Designing a nanobody against a transposase zinc-ribbon protein

The surface this nanobody covers is made mostly of loops, with a few helical residues, and mixes hydrophobic side chains with charged and polar ones. It belongs to a transposase zinc-ribbon domain-containing protein from Macrococcus equipercicus.

Target: MIHDFHHVSDNISFQSVKKGLRCPSCQLISDFNCHQRLFLCLSCRTIISIDQLFVQAAKEYLLIYPDRKMTKSAMYQWCNKKIPPAKIALLLKQHFKNEGRTKGTYYLELNIP

Starting nanobody: QVQLVESGGGSVQAGGSLRLSCAASGSIFLSFSMGWFRQAPGKEREGVAALNLVRGTTYYADSVKGRFTVSLDNAKNTVYLQMNSLKPEDTALYYCAAATRYTVRLLDPESYNYWGQGTQVTVSA

The predicted pose of the binder on its target:
């Protein structure tokens, strides 16, 4: 029962959940000003790299939705379309392990045994 | 400096209903989640129902899904647990908890850093 005590899929519909980028400093789903690879949180003015912001968002997605596959399309929606799909694809390839067939590429954490 | 006060516990016959309340007070600290936990004698504390206040989502233990509902009244700074179709197995000391660090493990007691004193719920056959 290692993973049963956190099963929440029926209580958290992906269609209804609040989407967006969460600032790791103030924890709000916030808007950001972007310059190159740096994002400025408009709520608390913390500066964070796109890599850190995206990896945090992806790990949160996987924890909330353990039964869903993490795809480029899912992450585009999860980030509330604030990161272009091509950049999401690059970030996924850079930070996560890709799996699946040519029609259904998805991503996993690198440390999954 | 967050204080949590539970109320609404009591004795009820099986099949009955209770509504627990948890009033939060104290300093200006934002809670990112709030949860209800319970502990029966001789058992470990277990998560019952919780709210992720950042994502706007609710979480329930499998044993209470469809019977219990957690909700928040922002104006009163109060979290509720509506408990329907109560069973003797629901008998426990019920705790309200708050987390001031962001977590997605909402039914894990170790995610929570503020706790109420608890309110007793007793369900008789």
């Amino acid at each position: 029962m290692i993973h049963d005590f956190h099963h929440v899929s029926d209580n958290i519909s992906f269609q209804s959940v609040k989407k967006g980028l969460r600032c790791p400093s103030c924890q709000l789903i916030s808007d950001f000003n972007c310059h190159q690879r740096l994002f400025l949180c408009l709520s608390c003015r913390t500066i964070i790299s796109i890599d850190q912001l995206f990896v945090q968002a992806a790990k949160e997605y996987l924890l909330i939705y353990p039964d869903r596959k993490m795809t480029k399309s899912a992450m585009y929606q999860w980030c509330n379309k604030k990161i272009p799909p091509a950049k999401i694809a690059l970030l996924l390839k850079q930070h996560f392990k890709n799996e699946g067939r040519t029609k259904g590429t998805y991503y996993l954490e690198l440390n999954i045994p | 400096q967050v204080q949590l006060v539970e109320s609404g516990g009591g004795s009820v016959q099986a099949g009955g209903s209770l509504r627990l309340s948890c009033a939060a007070s104290g300093s200006i600290f934002l809670s990112f989640s709030m949860g209800w936990f319970r502990q029966a004698p001789g058992k470990e504390r277990e998560g019952v129902a919780a709210l992720n206040l950042v994502r706007g989502t609710t979480y329930y233990a499998d044993s209470v899904k469809g019977r219990f509902t957690v909700s928040l009244d922002n104006a009163k700074n109060t979290v509720y647990l509506q408990m329907n179709s109560l069973k003797p197995e629901d008998t426990a000391l019920y705790y309200c908890a708050a987390a001031t660090r962001y977590t997605v493990r909402l039914l894990d007691p170790e995610s929570y850093n503020y706790w109420g004193q608890g309110t007793q719920v007793t369900v008789s056959a």

All structures and binding effects here are computed, and only experiments could confirm them. Residues are numbered sequentially along each chain, without an antibody numbering scheme. Each round edits the template, the best nanobody so far.

1. Problem: The binder's Tyr59, in CDR2, rests against target Val8 and Ile12, while its Val104, in CDR3, meets the helical Leu63 and Ile64. What do p.Tyr59Ser and p.Val104Trp do together? Solution: The pair greatly outperforms the start in silico and becomes the template. Ser59 has no lasting contact, but Trp104 reaches all four of those target residues and hydrogen-bonds to Glu60. The large indole may use room freed by the smaller serine, though neither edit can be credited alone.

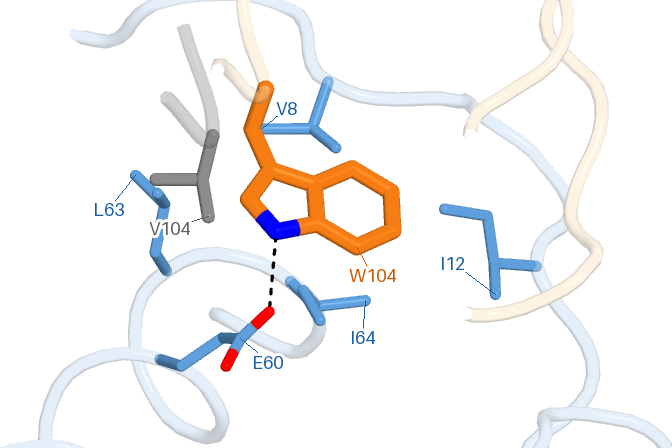
The p.Val104Trp edit, with the old side chain gray, the new one orange, and target Val8, Ile12, Glu60, Leu63 and Ile64 blue. The close-ups each come from a single predicted structure, whose polar contacts are dashed; some don't hold up in repeat predictions, and the text doesn't count them.

2. Problem: Arg55, in CDR2, lies against target Val17, Ile29 and Trp78, near the like-charged Arg22. It also hydrogen-bonds to the backbone of Lys18 and Gly20 and forms a salt bridge with Glu60. How does p.Arg55Leu fare? Solution: It is predicted to impair binding severely, and no reliable pose emerges. Leucine offers hydrophobic surface but lacks the charge and side-chain hydrogen bonds this site probably needs.

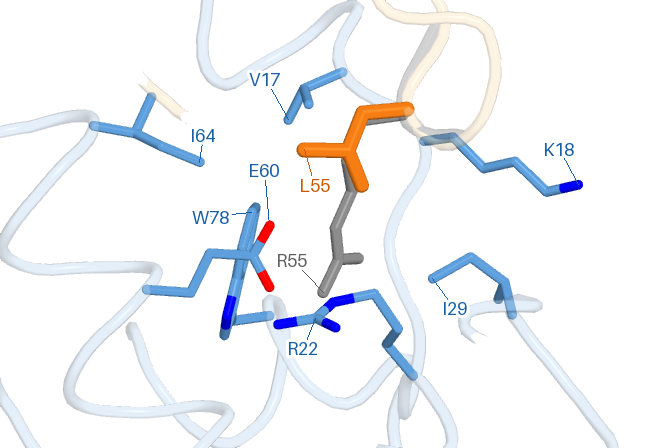
The p.Arg55Leu edit on the template's pose, with target Val17, Ile29, Glu60 and Trp78.

3. Problem: What does p.Arg55Gly do at that same position, beside target Lys18 and Glu60? Solution: The variant underperforms heavily in silico and cannot be placed with confidence. Glycine could in principle keep a backbone hydrogen bond, which suggests that the side chain matters.

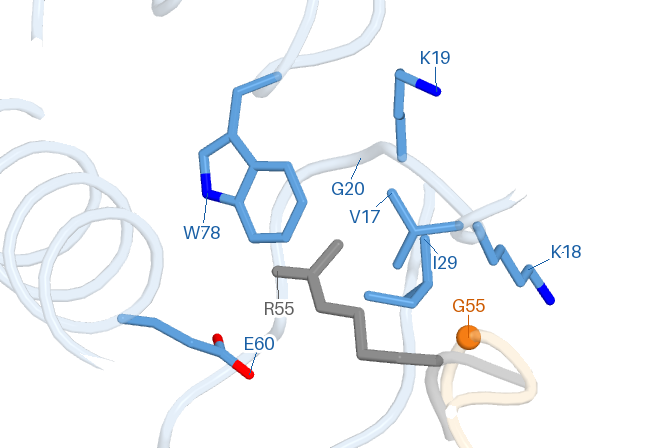
The p.Arg55Gly edit on the template's pose, with target Lys18, Gly20 and Glu60.

4. Problem: Phe32, in CDR1, touches target Gln27. What follows from p.Phe32Tyr? Solution: The edit is predicted to be tolerated, with no clear gain, so the template stays. Tyr32 keeps Gln27, touches target Cys26 and hydrogen-bonds to its backbone. That bond may only repay the cost of taking the hydroxyl out of water.

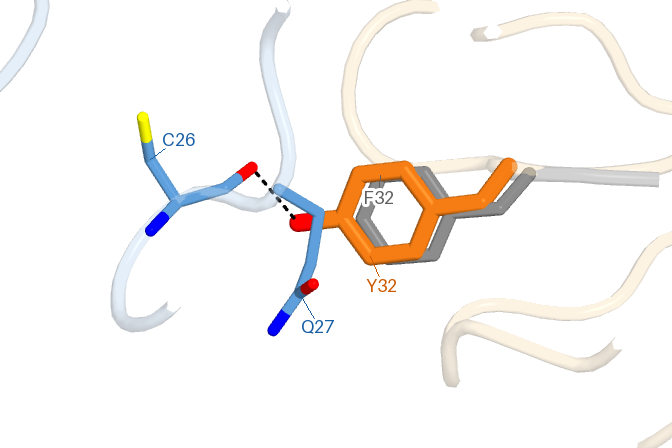
The p.Phe32Tyr edit beside target Cys26 and Gln27.

5. Problem: Thr57, in CDR2, touches target Ile12 and Val17, and binder Trp104 covers the hydrophobic patch around Leu63. What comes of p.Thr57Lys with p.Trp104Lys? Solution: Together they are predicted to be very damaging, leaving no dependable pose. Placing two charges against hydrophobic surface is a likely cause, but their shares are not separated here.

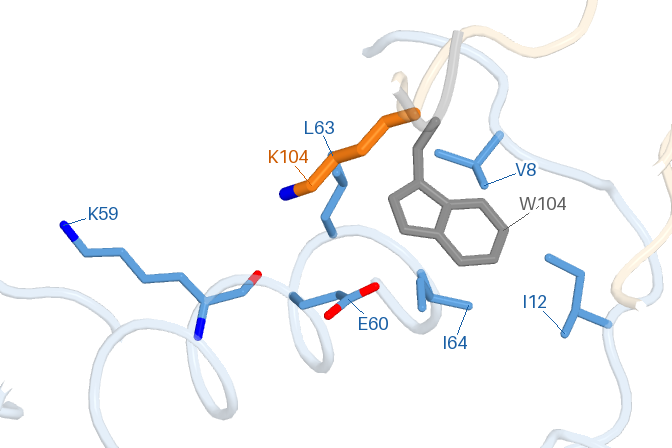
The p.Trp104Lys edit on the template's pose, with target Val8, Ile12, Leu63 and Ile64.

6. Problem: What does p.Thr57Lys do alone, where threonine meets target Ile12 and Val17? Solution: It underperforms the template in silico, though less than the pair did. Lys57 keeps Ile12 but loses Val17, while binder Arg55 adds contact with target Glu60. A long, charged side chain seems ill suited to these hydrophobic neighbours, and the milder loss implies that Lys104 added harm.

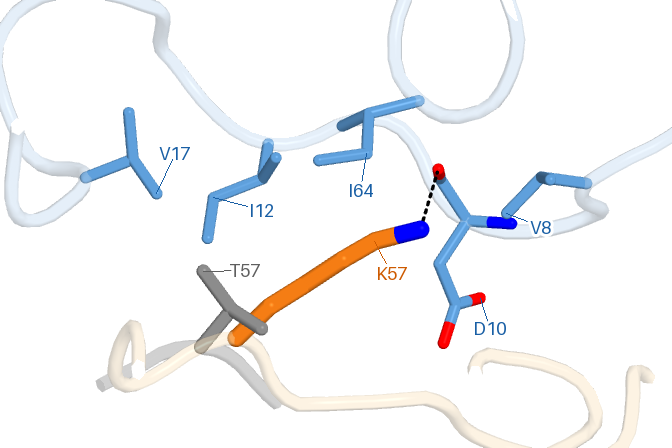
The p.Thr57Lys edit near target Ile12 and Val17.

7. Problem: Tyr102, in CDR3, lies against target Arg22, Gln27 and Glu60. It hydrogen-bonds to that glutamate, which also pairs with binder Arg55. How do p.Arg55His and p.Tyr102Phe fare? Solution: They are predicted to impair binding. The nanobody takes a different pose, with His55 by target Val55, Lys59, His95 and Ile112, and Phe102 on Gln94 and His95. Removing two polar links to Glu60 may destabilize the original arrangement.

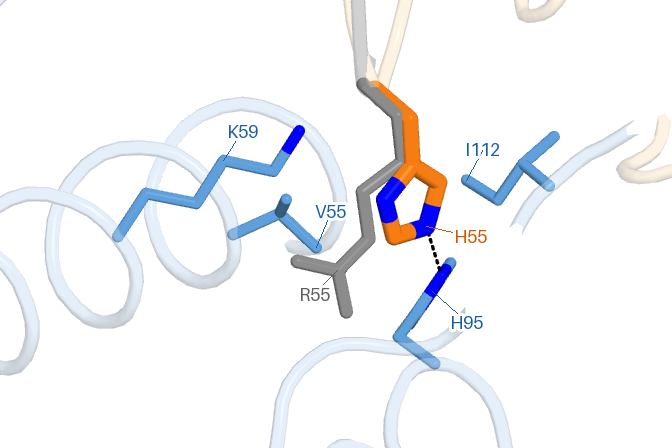
The p.Arg55His edit with target Val55, Lys59, His95 and Ile112, the template overlaid on the variant's pose.

8. Problem: Binder Ser59 makes no persistent contact. What happens when p.Ser59Tyr restores the starting residue? Solution: Predicted binding is sharply impaired. Tyr59 only grazes target Leu63 and Ile64, and binder Arg55 and Thr57 both lose target Val17. Serine therefore matters in this template, perhaps because the ring competes for room with Trp104 in this particular setting.

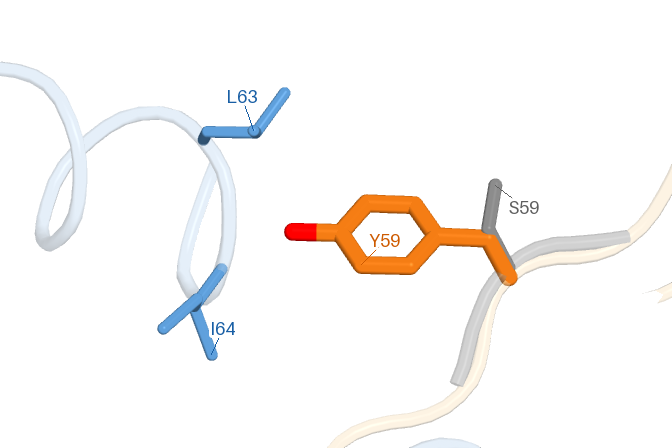
The p.Ser59Tyr edit with target Leu63 and Ile64, the template overlaid on the variant's pose.

9. Problem: Binder Arg55 and Trp104 each combine hydrophobic contacts with a polar link to target Glu60. What do p.Arg55His and p.Trp104Ile do? Solution: This design underperforms by a wide margin in silico, and its placement is uncertain. Both smaller side chains may fall short of Glu60, though no contacts are available to confirm this.

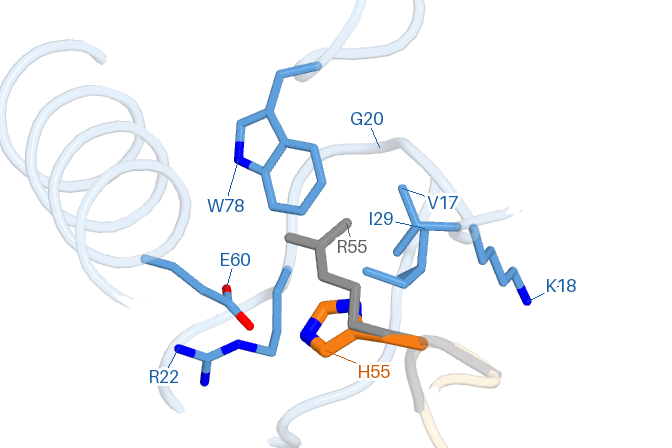
The p.Arg55His edit on the template's pose, with target Val17, Ile29, Glu60 and Trp78.

10. Problem: In CDR3, Tyr102 hydrogen-bonds to target Glu60 and Arg105 leans on target His6. What is the effect of p.Tyr102Glu with p.Arg105Asp? Solution: The combination is predicted to be highly damaging and yields no trustworthy complex. Repulsion between Glu102 and target Glu60 is plausible, but the aspartate may contribute too.

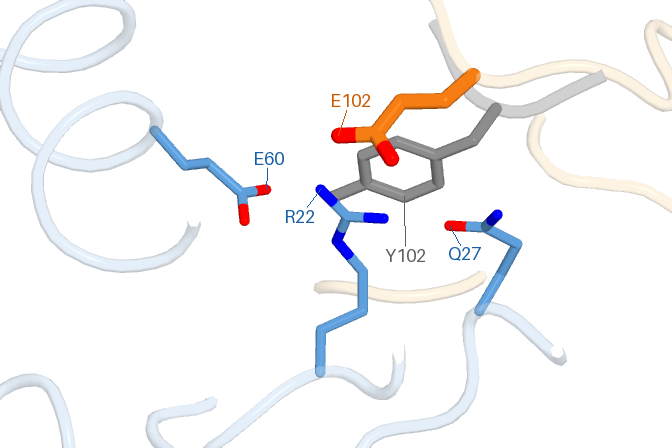
The p.Tyr102Glu edit on the template's pose, with target Arg22, Gln27 and Glu60.

11. Problem: Val54, in CDR2, touches target Ile29, and binder Tyr102 bonds to target Glu60. What about p.Val54Leu with p.Tyr102Phe? Solution: In silico, the pair strongly underperforms. Leu54 reaches target Arg22, Leu28 and Ile29, but Phe102 loses Glu60, and binder Arg55 and Thr57 leave target Val17. The missing hydroxyl or a shift forced by leucine could be responsible, and new contacts with target His7 and Ser9 do not compensate.

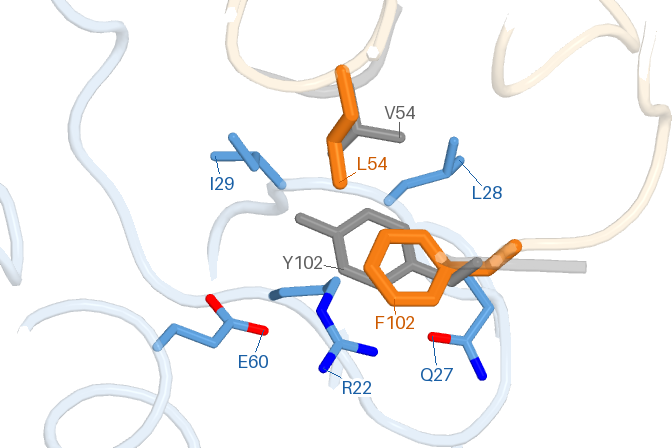
The p.Val54Leu and p.Tyr102Phe edits among target Arg22, Gln27, Leu28, Ile29 and Glu60.

12. Problem: Binder Arg55 and Trp104 both engage target Glu60. How does the design respond to p.Arg55Val and p.Trp104Tyr? Solution: The edits are predicted to impair binding greatly, with no convincing pose. Valine cannot form the salt bridge, which may suffice to explain the loss, so tyrosine's own effect remains unknown.

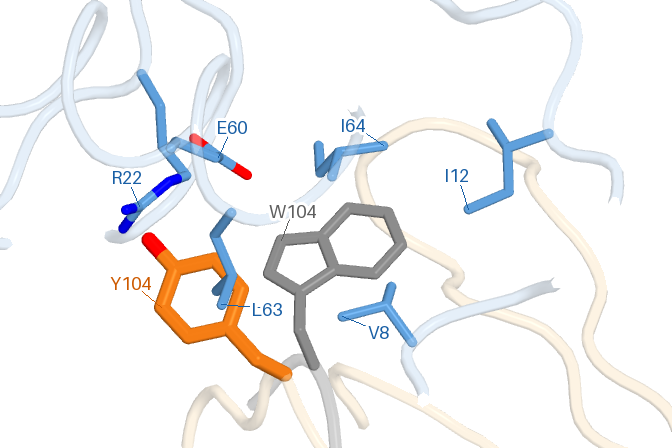
The p.Trp104Tyr edit on the template's pose, with target Val8, Glu60, Leu63 and Ile64.

13. Problem: Binder Arg55 links target Glu60 with the backbone of Lys18 and Gly20. What does p.Arg55Lys do? Solution: It is predicted to be severely damaging, and the pose is unresolved. Positive charge alone appears insufficient: arginine's flat guanidinium group can probably span hydrogen-bond partners that lysine's single amine cannot.

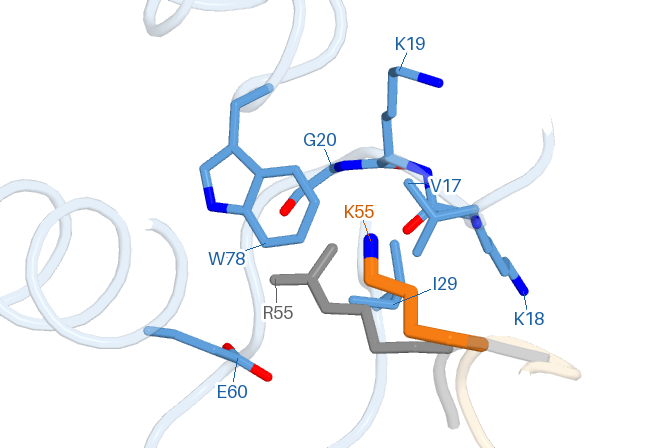
The p.Arg55Lys edit on the template's pose, with target Lys18, Gly20 and Glu60.

14. Problem: Binder Thr57 touches target Ile12 and Val17, while Ser59 has no regular partner. What follows from p.Thr57Ser and p.Ser59Arg? Solution: The variant roughly matches the template in silico and is not kept. Both new residues touch target Ile12, and position 57 loses Val17. The arginine's added contact may offset that loss.

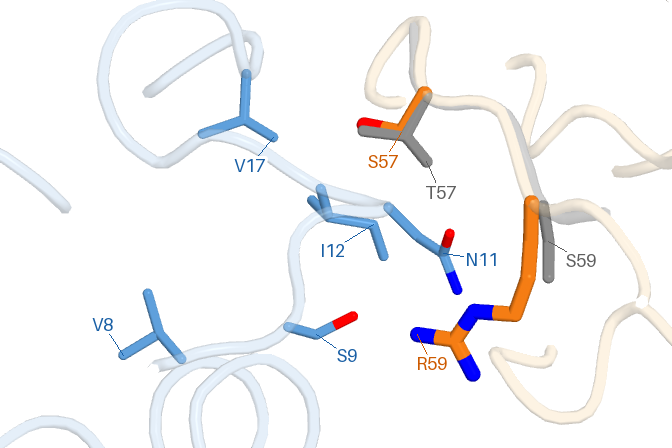
The p.Thr57Ser and p.Ser59Arg edits near target Val8, Ile12 and Val17.

15. Problem: What does p.Thr57Val do against the same target pair, Ile12 and Val17? Solution: It is predicted to improve binding, and this design becomes the template. Val57 touches the same two residues. Swapping a hydroxyl for a methyl preserves the branched shape and probably suits the hydrophobic surroundings better.

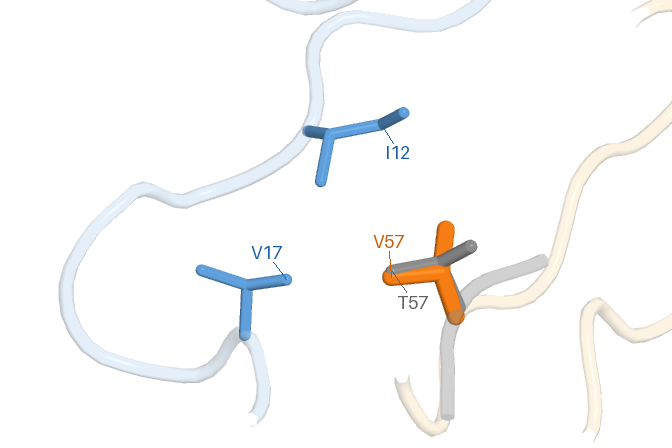
The p.Thr57Val edit beside target Ile12 and Val17.

16. Problem: In this template, binder Ser59 hydrogen-bonds to target Asp10, and Arg105 still touches target His6. How do p.Ser59Thr and p.Arg105His fare? Solution: They are predicted to be tolerated without real benefit, and the template stands. Thr59 touches and hydrogen-bonds to target Ser9 instead, while His105 keeps His6, apparently an even exchange.

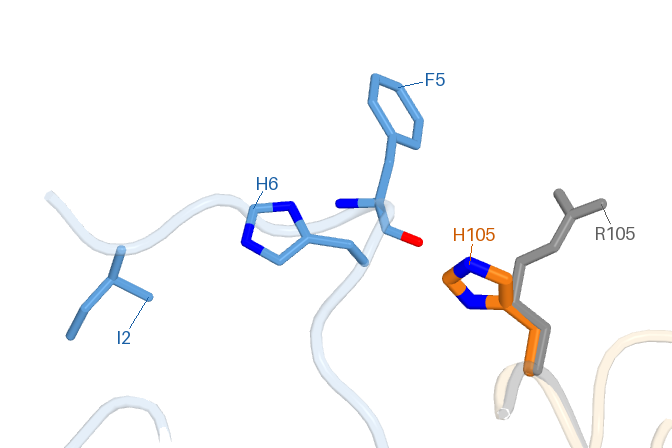
The p.Arg105His edit near target Ile2, Phe5 and His6.

17. Problem: Binder Ser59 and Tyr102 hydrogen-bond to target Asp10 and Glu60, respectively. What comes of p.Ser59Tyr with p.Tyr102Leu? Solution: The pair underperforms in silico. Tyr59 bonds to Asp10 and binder Trp104 gains bonds to target Ser9, but Leu102 retains only target Arg22. Trp104 also loses target Leu63, and framework Lys65 loses its salt bridge to Asp10. These losses probably outweigh the gains, though neither edit is isolated.

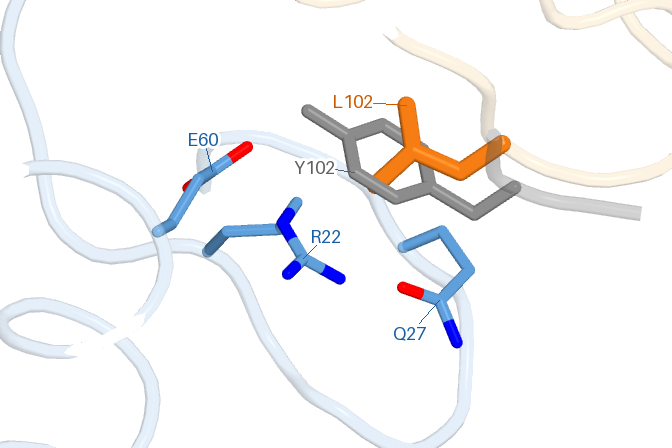
The p.Tyr102Leu edit with target Arg22, Gln27 and Glu60.

18. Problem: Binder Ser59 bonds to target Asp10, while Asp108, in CDR3, has no stable contact. What do p.Ser59Tyr and p.Asp108Ser do? Solution: Predicted binding is essentially unchanged, and the edits are not kept. Tyr59 touches target Val8, Ser108 remains unengaged, and binder Trp104 adds contact with target Glu60. The contrast with round 8 suggests that tyrosine's effect depends on context, here Val57 or Ser108.

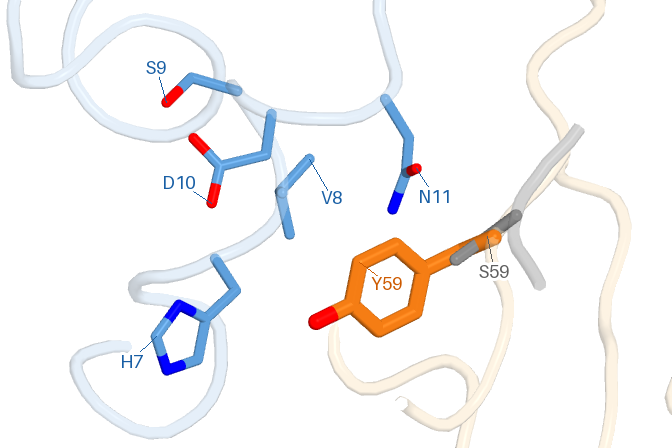
The p.Ser59Tyr edit near target Val8, Ser9 and Asp10.

The best design is the template from round 15, carrying p.Thr57Val, p.Tyr59Ser and p.Val104Trp. It far outperforms the start in silico, and its interface is predicted with confidence.

Final nanobody: QVQLVESGGGSVQAGGSLRLSCAASGSIFLSFSMGWFRQAPGKEREGVAALNLVRGVTSYADSVKGRFTVSLDNAKNTVYLQMNSLKPEDTALYYCAAATRYTWRLLDPESYNYWGQGTQVTVSA

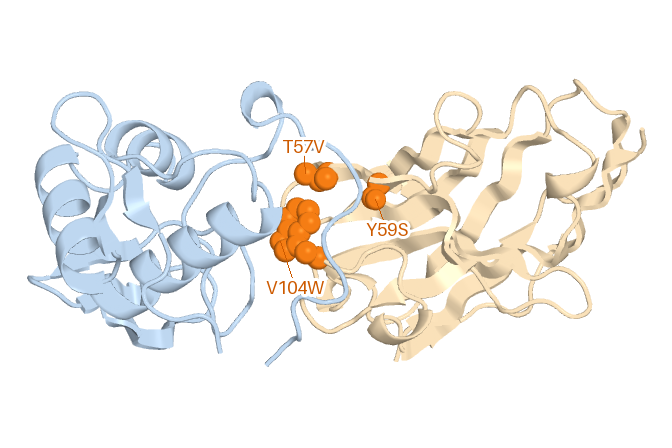
The whole final complex, with the target pale blue, the binder pale orange, and the changed side chains as orange spheres.

For this target, the predictions favor a binder that surrounds target Glu60 with polar partners while covering the hydrophobic residues nearby. Binder Arg55 is the clearest requirement, supplying a salt bridge, hydrogen bonds to the target backbone, and contact with Val17, Ile29 and Trp78. Trp104 brings a large ring to target Val8, Leu63 and Ile64, and Tyr102 brings one to Arg22 and Gln27. Both hydrogen-bond to Glu60, although the evidence for them comes from paired edits.

Binder position 57 does best with a small, branched hydrophobic residue, and serine is a dependable choice at 59, where larger residues depend on context. Positions 32, 105 and 108 accept the substitutions in rounds 4, 16 and 18 without gain. The predictions discourage replacing Arg55, even with lysine, putting lysine at 57 or 104, and trading away bonds to Glu60 for extra contacts elsewhere.